The target is a cytidine and deoxycytidylate deaminase domain-containing protein, possibly just one domain of it.

Target sequence: MCQQHISAFVYDKRGRLLSSGQNSYIKTHPLQARIAAEVGEPHKVFLHAEVAALVKCDWDKAHRILVTRYNKQGKPLLAKPCKVCHQIIGMTNIKIVEHT

Starting antibody Fv, with heavy chain (HC) and light chain (LC) each numbered sequentially: VH: QVQLVQSGAEVKKPGSSVKVSCKASGYTFTYNNIHWVRQAPGQGLEWIGYIFPYNGRAEYNQKFKDKATITADESTNTAYMELSSLRSEDTAVYYCARRSNGFNYWGQGTLVTVSS VL: DIQMTQSPSTLSASVGDRVTITCSASSSLQLLHWYQQKPGKAPKLLIYTIDNLYSGVPARFSGSGSGTEFTLTISSLQPDDFATYYCHQDQHLPWTFGQGTKVEVK

Predicted structure:
């Protein structure tokens, strides 16, 4: 089984950290569930790192998001935004999406 | 910088229809839901529905499903709400609002008055 | 539909008072917001997602709660704070507002 450890960090235009969040394979979130249904993937109800971070910040100030991803062996993975995360990021003023 | 500017007040007779516009600026219109909320005189707020301009999907409060039609025009960054078969109880201020984490920006409101 | 019930419906207060407004939901919520509205004006976002202060809102405003019970607090009421306050949920369709709490001069 390949569980991923994903974190997201949201910054304003000045580079100040506004919020952070982590994914969960256990916890759900109502915004995650609603957007997942909107993109045709209603089963994807478990919390994504981007949603966890964005629910805790002012989306008008959000300018840059950094997403980090590692597997259970600690090996870094390319963090490809899913359709849910692509859509929620598009609902913000974020201009810069970065992955490690 | 984000601004929602609504069309002006309307006076209508029962049985007619009205189309309220909401012109958006200062953000990426395509990826942001525009919601419509009404407030009858002296009353609270009622959510009507929204449009997602990216795919044209609208969802409605069941109460307004046969009353309201919400559309968007990406070429003009404008959302519209049409109210049909107007009755006196449809008299209200109608707001558009941009959904973010909550409704962070609101239009100025459009008073629709339905009277004989 | 999620019913949102605010208490009290009307509150008389003086400048400097600590004001507390309660919102009770018919189901457990995690997405709850607070708005201020003055006569003839659109609502203004104060608190998003229970306890986060919206940009530009004075620090005397705060939110708290969990489950079905939520609270908006104004630590020291100012003249600009006489207005009507609404709670709002955007978690379950149809999205609903509380009936409002009018804070007026004593």
């Amino acid at each position: 089984m390949c569980q991923q450890h994903i974190s997201a960090f949201v910054y304003d235009k000045r580079g100040r950290l506004l919020s952070s969040g982590q994914n969960s394979y256990i916890k759900t979130h109502p915004l995650q569930a609603r957007i997942a249904a909107e993109v045709g993937e209603p089963h994807k109800v478990f919390l994504h790192a981007e949603v966890a971070a964005l629910v805790k910040c002012d989306w008008d100030k959000a300018h840059r998001i950094l997403v980090t991803r590692y597997n259970k062996q600690g090996k870094p993975l390319l963090a490809k935004p899913c359709k849910v995360c692509h859509q929620i990021i598009g609902m913000t003023n974020i201009k810069i999406v970065e992955h490690t | 910088q984000v601004q929602l500017v609504q069309s002006g007040a309307e006076v209508k007779k029962p049985g007619s229809s009205v189309k309220v516009s909401c012109k958006a600026s200062g953000y990426t219109f395509t990826y942001n839901n525009i919601h419509w909320v009404r407030q009858a005189p002296g009353q609270g707020l009622e959510w009507i529905g929204y449009i997602f301009p990216y795919n044209g999907r609208a969802e409605y409060n069941q109460k307004f499903k046969d009353k309201a039609t919400i559309t968007a025009d990406e070429s003009t960054n404008t959302a519209y709400m049409e109210l049909s078969s107007l009755r006196s109880e449809d008299t209200a201020v109608y707001y558009c609002a941009r959904r973010s984490n909550g409704f962070n920006y609101w239009g100025q409101g459009t008073l629709v008055t339905v009277s004989s | 539909d999620i019913q949102m019930t605010q208490s009290p419906s009307t509150l008389s207060a003086s400048v400097g008072d600590r004001v507390t407004i309660t919102c009770s939901a018919s189901s457990s919520l995690q997405l709850l917001h607070w708005y201020q509205q003055k006569p003839g004006k659109a609502p203004k976002l104060l608190i998003y997602t229970i306890d986060n202060l919206y940009s530009g809102v004075p620090a005397r405003f705060s939110g708290s709660g969990s489950g079905t019970e939520f609270t908006l607090t104004i630590s020291s009421l100012q003249p600009d704070d006489f207005a009507t306050y609404y709670c709002h949920q955007d978690q379950h369709l149809p999205w609903t507002f509380g009936q409002g709490t009018k804070v007026e001069v004593k």

All structures and binding outcomes here are computational estimates, and none has been measured.

What happens when HC F52I and HC N55Y are made together in CDR-H2 of the starting design?

Prediction: The pair is expected to help. The starting design has no reliable pose, whereas this variant settles with HC I52 against target E38 and HC Y55 against target V39. Nonpolar contact with this helix may help seat the loop, though neither swap can be credited alone. This variant becomes the reference, the design on which further swaps are made and judged.

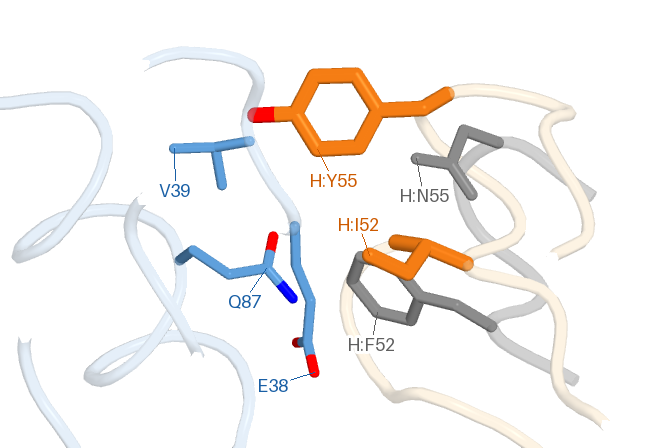
HC F52I and HC N55Y near target E38, V39 and Q87, with old side chains gray, new ones orange and target residues blue. In every panel, a dashed line is a polar contact in that particular model; the text follows the consensus of the predictions, so the two can differ.

How does HC N101Q, in CDR-H3, compare with the reference?

Prediction: Predicted affinity is higher. Asparagine hydrogen-bonds to the backbone of target V55, while glutamine bonds to the backbone of target C57 and W59; both rest against W59. The extra methylene probably lets the amide reach better partners in this loop. HC S100 also gains a hydrogen bond to the target M91 backbone, although HC R98 loses its salt bridge to target D60 and LC Y48 loses contact with target C57 and D58. The swap joins the reference.

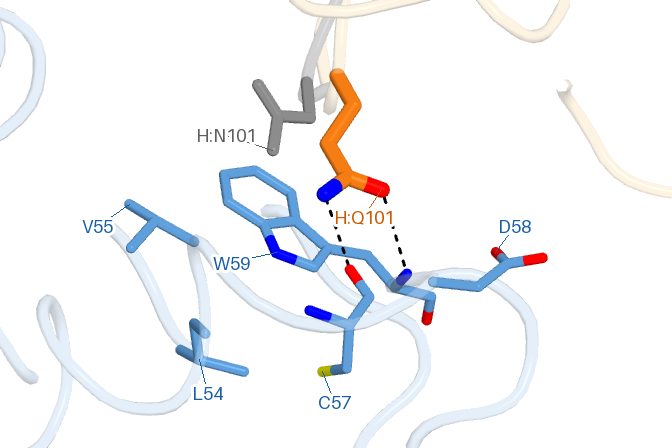
HC N101Q beside target V55, C57, D58 and W59.

What about combining HC R57F in CDR-H2 with HC S100D in CDR-H3?

Prediction: This variant is predicted to be strongly deleterious. In the reference, HC R57 and HC S100 hydrogen-bond to the backbone of target E38 and M91, respectively; with the swaps, no dependable pose emerges. Neither phenylalanine nor charged aspartate can donate a side-chain hydrogen bond to a backbone carbonyl, so either could be responsible. Both are dropped.

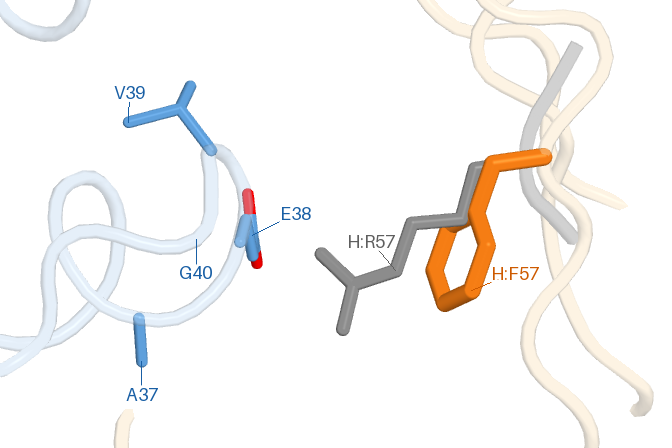
HC R57F laid onto the reference pose, near target A37, E38, V39 and G40.

What does LC W95F do in CDR-L3?

Prediction: It is predicted to strengthen binding. Tryptophan only grazes target R34 and E38, whereas phenylalanine sits against R34. The bulkier indole may fit poorly beside this helix, so relief from it could matter as much as the new contact. The reference now includes LC F95.

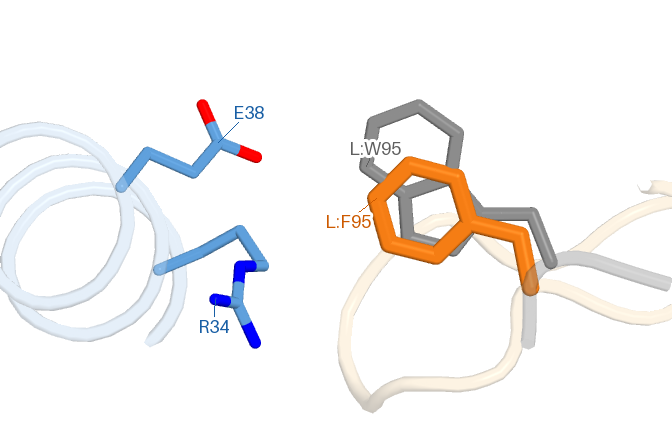
LC W95F next to target R34 and E38.

How does the design respond to HC Y31R in CDR-H1?

Prediction: The swap is predicted to be neutral. Like tyrosine, arginine lies against target H86 and G90, and the backbone hydrogen bond to target Q87 persists. Arginine adds a hydrogen bond to H86, as does HC Y55, and HC R57 meets target V39, all without a clear benefit. Either long side chain seems able to cover this patch. The reference keeps tyrosine.

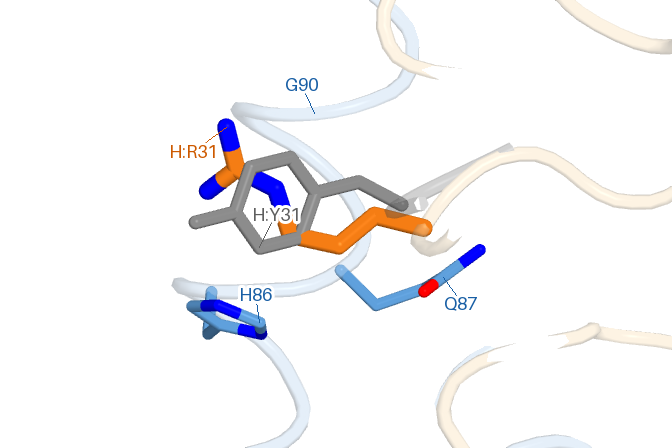
HC Y31R with target H86, Q87 and G90.

What follows from HC Y55Q in CDR-H2?

Prediction: Little change in affinity is expected. Tyrosine's contact with target V39 gives way to a hydrogen bond from glutamine to the target E38 backbone. The two interactions appear roughly interchangeable, so an aromatic ring does not seem essential here. HC Y55 stays.

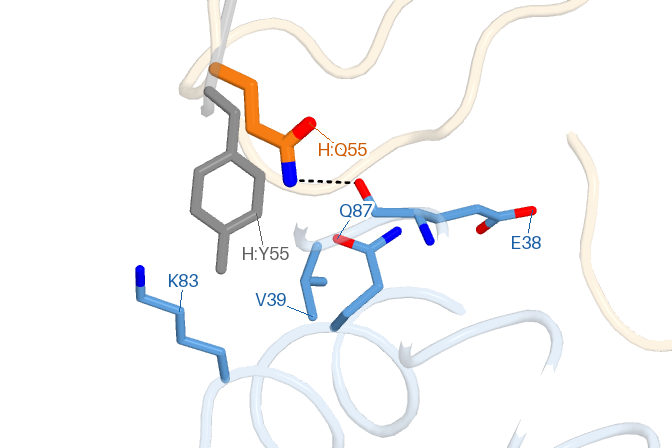
HC Y55Q near target E38 and V39.

What is the effect of HC Q101A in CDR-H3?

Prediction: Predicted affinity is much lower. Alanine still touches target W59 but cannot make glutamine's hydrogen bonds to the C57 and W59 backbone. HC S100 trades its bond to target M91 for contact with W59, and HC R99 comes close to the like-charged target R34. The amide probably anchors the whole loop, and the reference retains it.

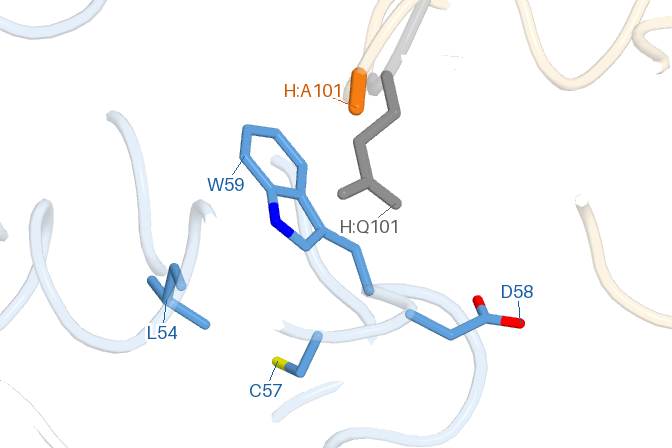
HC Q101A beside target C57, D58 and W59.

How do HC R98Y in CDR-H3 and LC L93W in CDR-L3 fare together?

Prediction: Together they are expected to hurt. Tyrosine preserves the hydrogen bond that HC R98 makes to the target M91 backbone. Tryptophan keeps leucine's contact with target R34 and also reaches E38, while the LC Q91 backbone gains a bond to R34. These contacts do not explain the decline. Lost positive charge or added bulk might, but the swaps cannot be separated, and neither is kept.

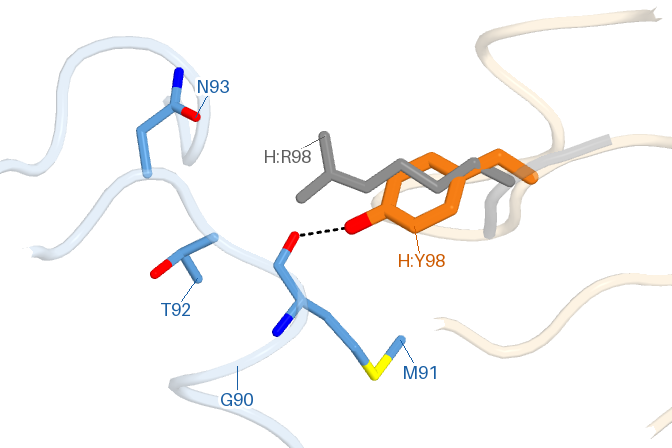
HC R98Y near target G90, M91, T92 and N93.

What happens with LC L31G in CDR-L1?

Prediction: This swap is predicted to weaken binding. LC L31 rests against the target's own L31, a hydrophobic pairing that glycine cannot supply. Glycine may also loosen the loop, and a new hydrogen bond from HC R57 to the target A37 backbone evidently does not compensate. Leucine remains in the reference.

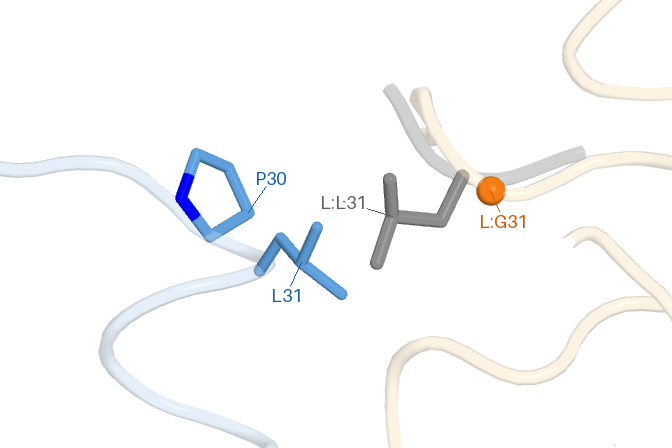
LC L31G facing target P30 and L31.

What does HC R98D do in CDR-H3?

Prediction: It is expected to hurt considerably. Arginine's hydrogen bond to the target M91 backbone disappears, and aspartate finds no lasting partner, although HC Y105 gains a bond to target D60. A short, negative side chain is probably ill suited to a site offering backbone carbonyls, with acidic D60 in the vicinity. The swap is discarded.

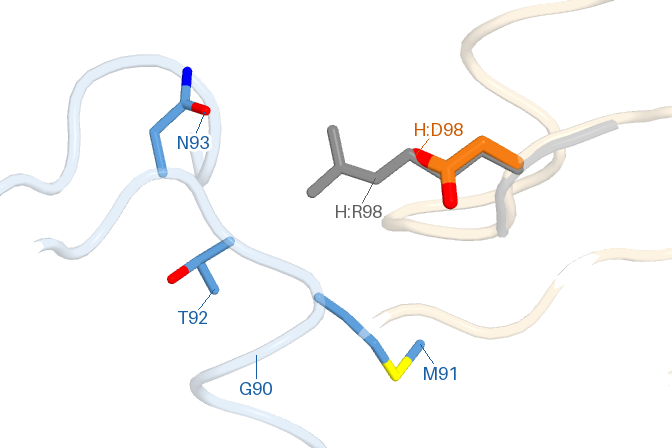
HC R98D near target G90, M91, T92 and N93.

How does HC Q101S, in CDR-H3, compare with the reference?

Prediction: A large drop in affinity is predicted. Serine touches target W59, as HC S100 now does too, but the hydrogen bonds to the target C57 and W59 backbone are gone. Given the results with alanine and asparagine, polarity alone seems insufficient: the position appears to need glutamine's reach. The reference is unchanged.

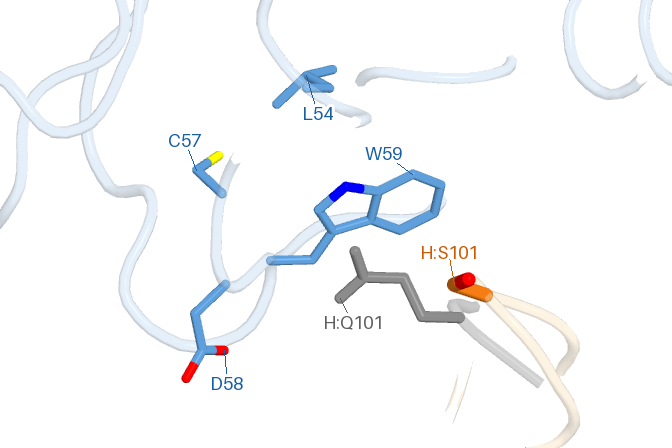
HC Q101S beside target C57, D58 and W59.

What comes of LC Q30V in CDR-L1?

Prediction: Predicted affinity is about the same. Glutamine and valine both lean on target P30. A proline ring offers mainly nonpolar surface, which either side chain can presumably cover without any need for an amide. The reference keeps glutamine.

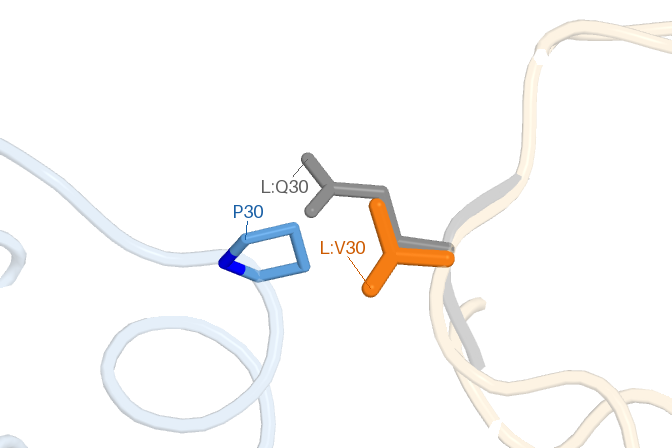
LC Q30V next to target P30.

What if HC N32S in CDR-H1 is paired with LC F95S in CDR-L3?

Prediction: The combination is predicted to be neutral. HC N32 only brushes target G90, and serine does likewise at G90 and Q87. LC S95 gives up phenylalanine's contact with target R34. Meanwhile, HC Y31 settles against target Q87, HC R99 meets target M91, and HC R98 hydrogen-bonds to target N93. These gains may offset the loss, or avoiding tryptophan at LC 95 may matter more than having a ring there. Neither swap is carried forward.

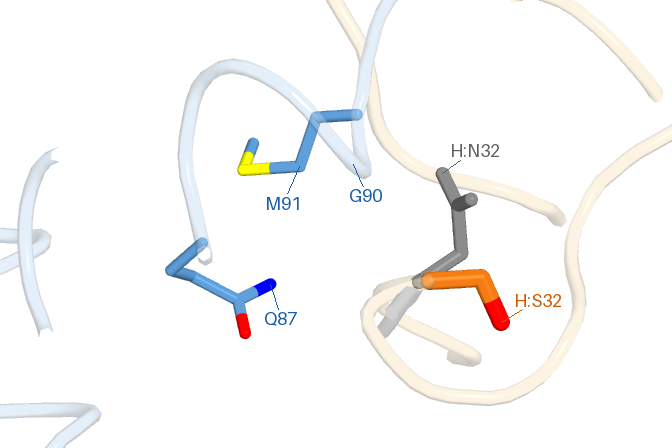
HC N32S near target Q87, G90 and M91.

What is the effect of HC R99T in CDR-H3?

Prediction: It is predicted to weaken binding sharply. Arginine forms a salt bridge with target E38, whereas short, uncharged threonine just skims target M91. HC I52 loses the contact it has in the reference with target Q87, HC S100 its bond to M91, and LC L93 its contact with target R34. New contacts, including a hydrogen bond from HC Y50 to E38, fall short, suggesting that the salt bridge helps position both chains. Arginine stays.

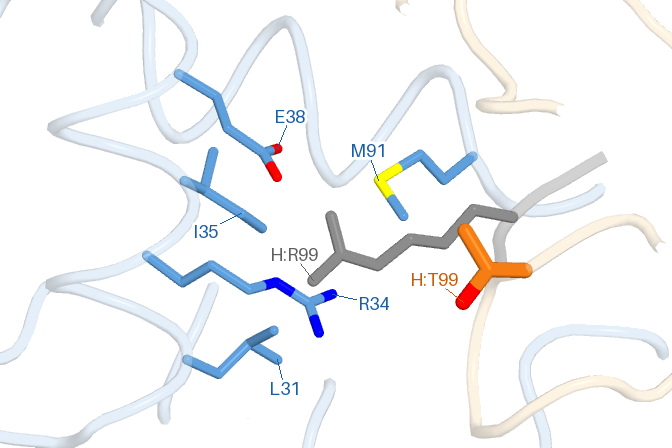
HC R99T among target R34, I35, E38 and M91.

How do HC N33A in CDR-H1 and HC Q101T in CDR-H3 fare together?

Prediction: Predicted affinity falls steeply. In the reference, HC N33 lightly touches target E38, Q87 and M91, while HC Q101 bonds to the target C57 and W59 backbone. The variant has no trustworthy pose. Another short side chain at HC 101 is a plausible cause, given alanine and serine, but HC N33A may contribute too. Both swaps are set aside.

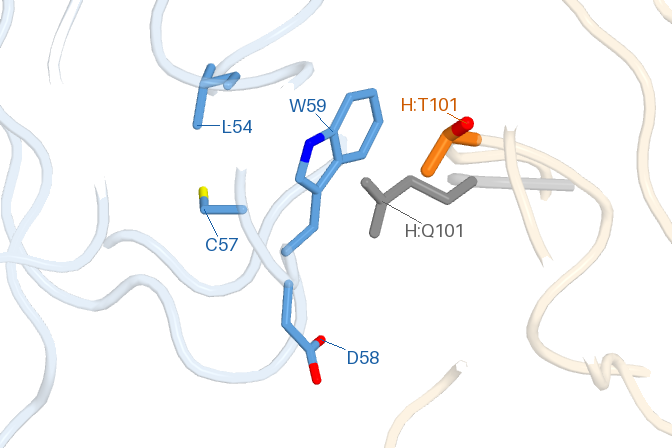
HC Q101T with target C57, D58 and W59.

What does LC Y54T do in CDR-L2?

Prediction: It is expected to make little difference. Tyrosine hydrogen-bonds to target D60, while the shorter threonine makes no sustained contact with the target. That bond may be worth little because water can satisfy both partners about as well. The reference retains tyrosine.

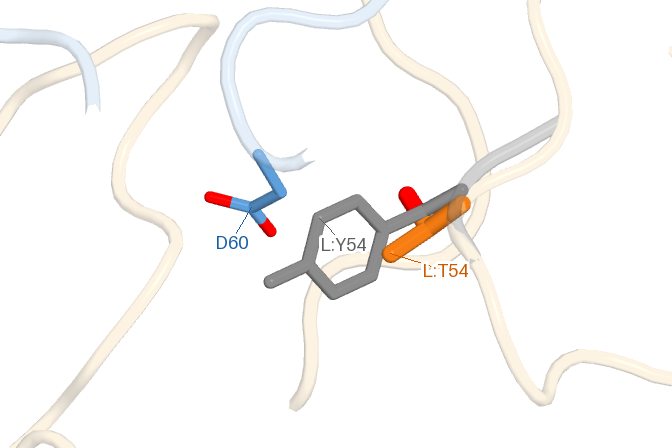
LC Y54T near target D60.

What happens with HC R99Y in CDR-H3?

Prediction: The swap is predicted to be highly deleterious. Tyrosine hydrogen-bonds to target R34 and lies against R34 and M91, but the salt bridge to target E38 is lost. As with threonine, HC I52 leaves target Q87 and LC L93 leaves R34, and added contacts from HC N104, HC Y105 and LC Y54 to target D60 do not make up for it. Both replacements point to a need for positive charge that bulk cannot meet. HC R99 is kept.

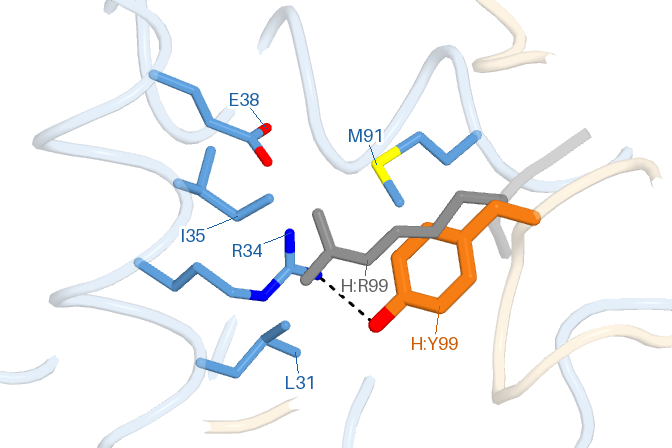
HC R99Y among target R34, I35, E38 and M91.

Which design is best overall?

It is the reference carrying HC F52I, HC N55Y, HC N101Q and LC W95F. Its predicted affinity is far higher than that of the starting design, though the modelled interface is only moderately certain.

Final sequence: VH: QVQLVQSGAEVKKPGSSVKVSCKASGYTFTYNNIHWVRQAPGQGLEWIGYIIPYYGRAEYNQKFKDKATITADESTNTAYMELSSLRSEDTAVYYCARRSQGFNYWGQGTLVTVSS VL: DIQMTQSPSTLSASVGDRVTITCSASSSLQLLHWYQQKPGKAPKLLIYTIDNLYSGVPARFSGSGSGTEFTLTISSLQPDDFATYYCHQDQHLPFTFGQGTKVEVK

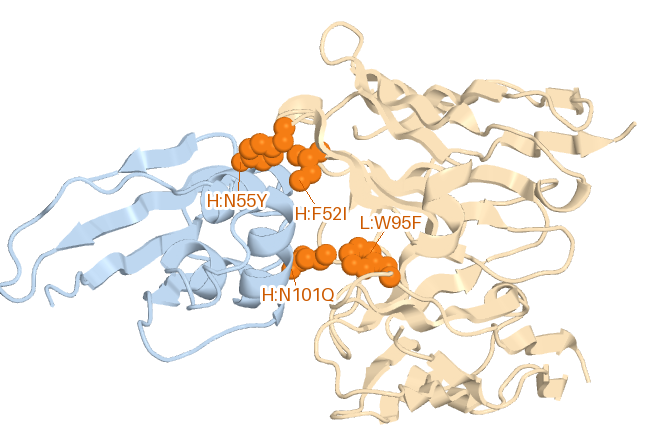
The final complex, with the target pale blue, the binder pale orange and side chains that differ from the start as orange spheres.

What does this target want from a binder?

The predictions favor an interface carried by CDR-H3: arginine at HC 99 to pair with target E38, glutamine at HC 101 to reach the target C57 and W59 backbone, and arginine at HC 98 to bond to the target M91 backbone. HC R57 and HC S100 also bond to the target backbone and appear worth keeping, though they were only changed together.

Around this core, the predictions favor leucine at LC 31 against target L31, phenylalanine over tryptophan at LC 95 beside target R34, and the pairing of HC I52 and HC Y55 near target Q87 and V39. HC 31, HC 55, LC 30 and LC 54 each tolerate the alternative tried.

They argue against shortening HC 101, removing the charge at HC 99, reversing it at HC 98, or placing glycine at LC 31. Extra contacts elsewhere are not predicted to repay the loss of these interactions.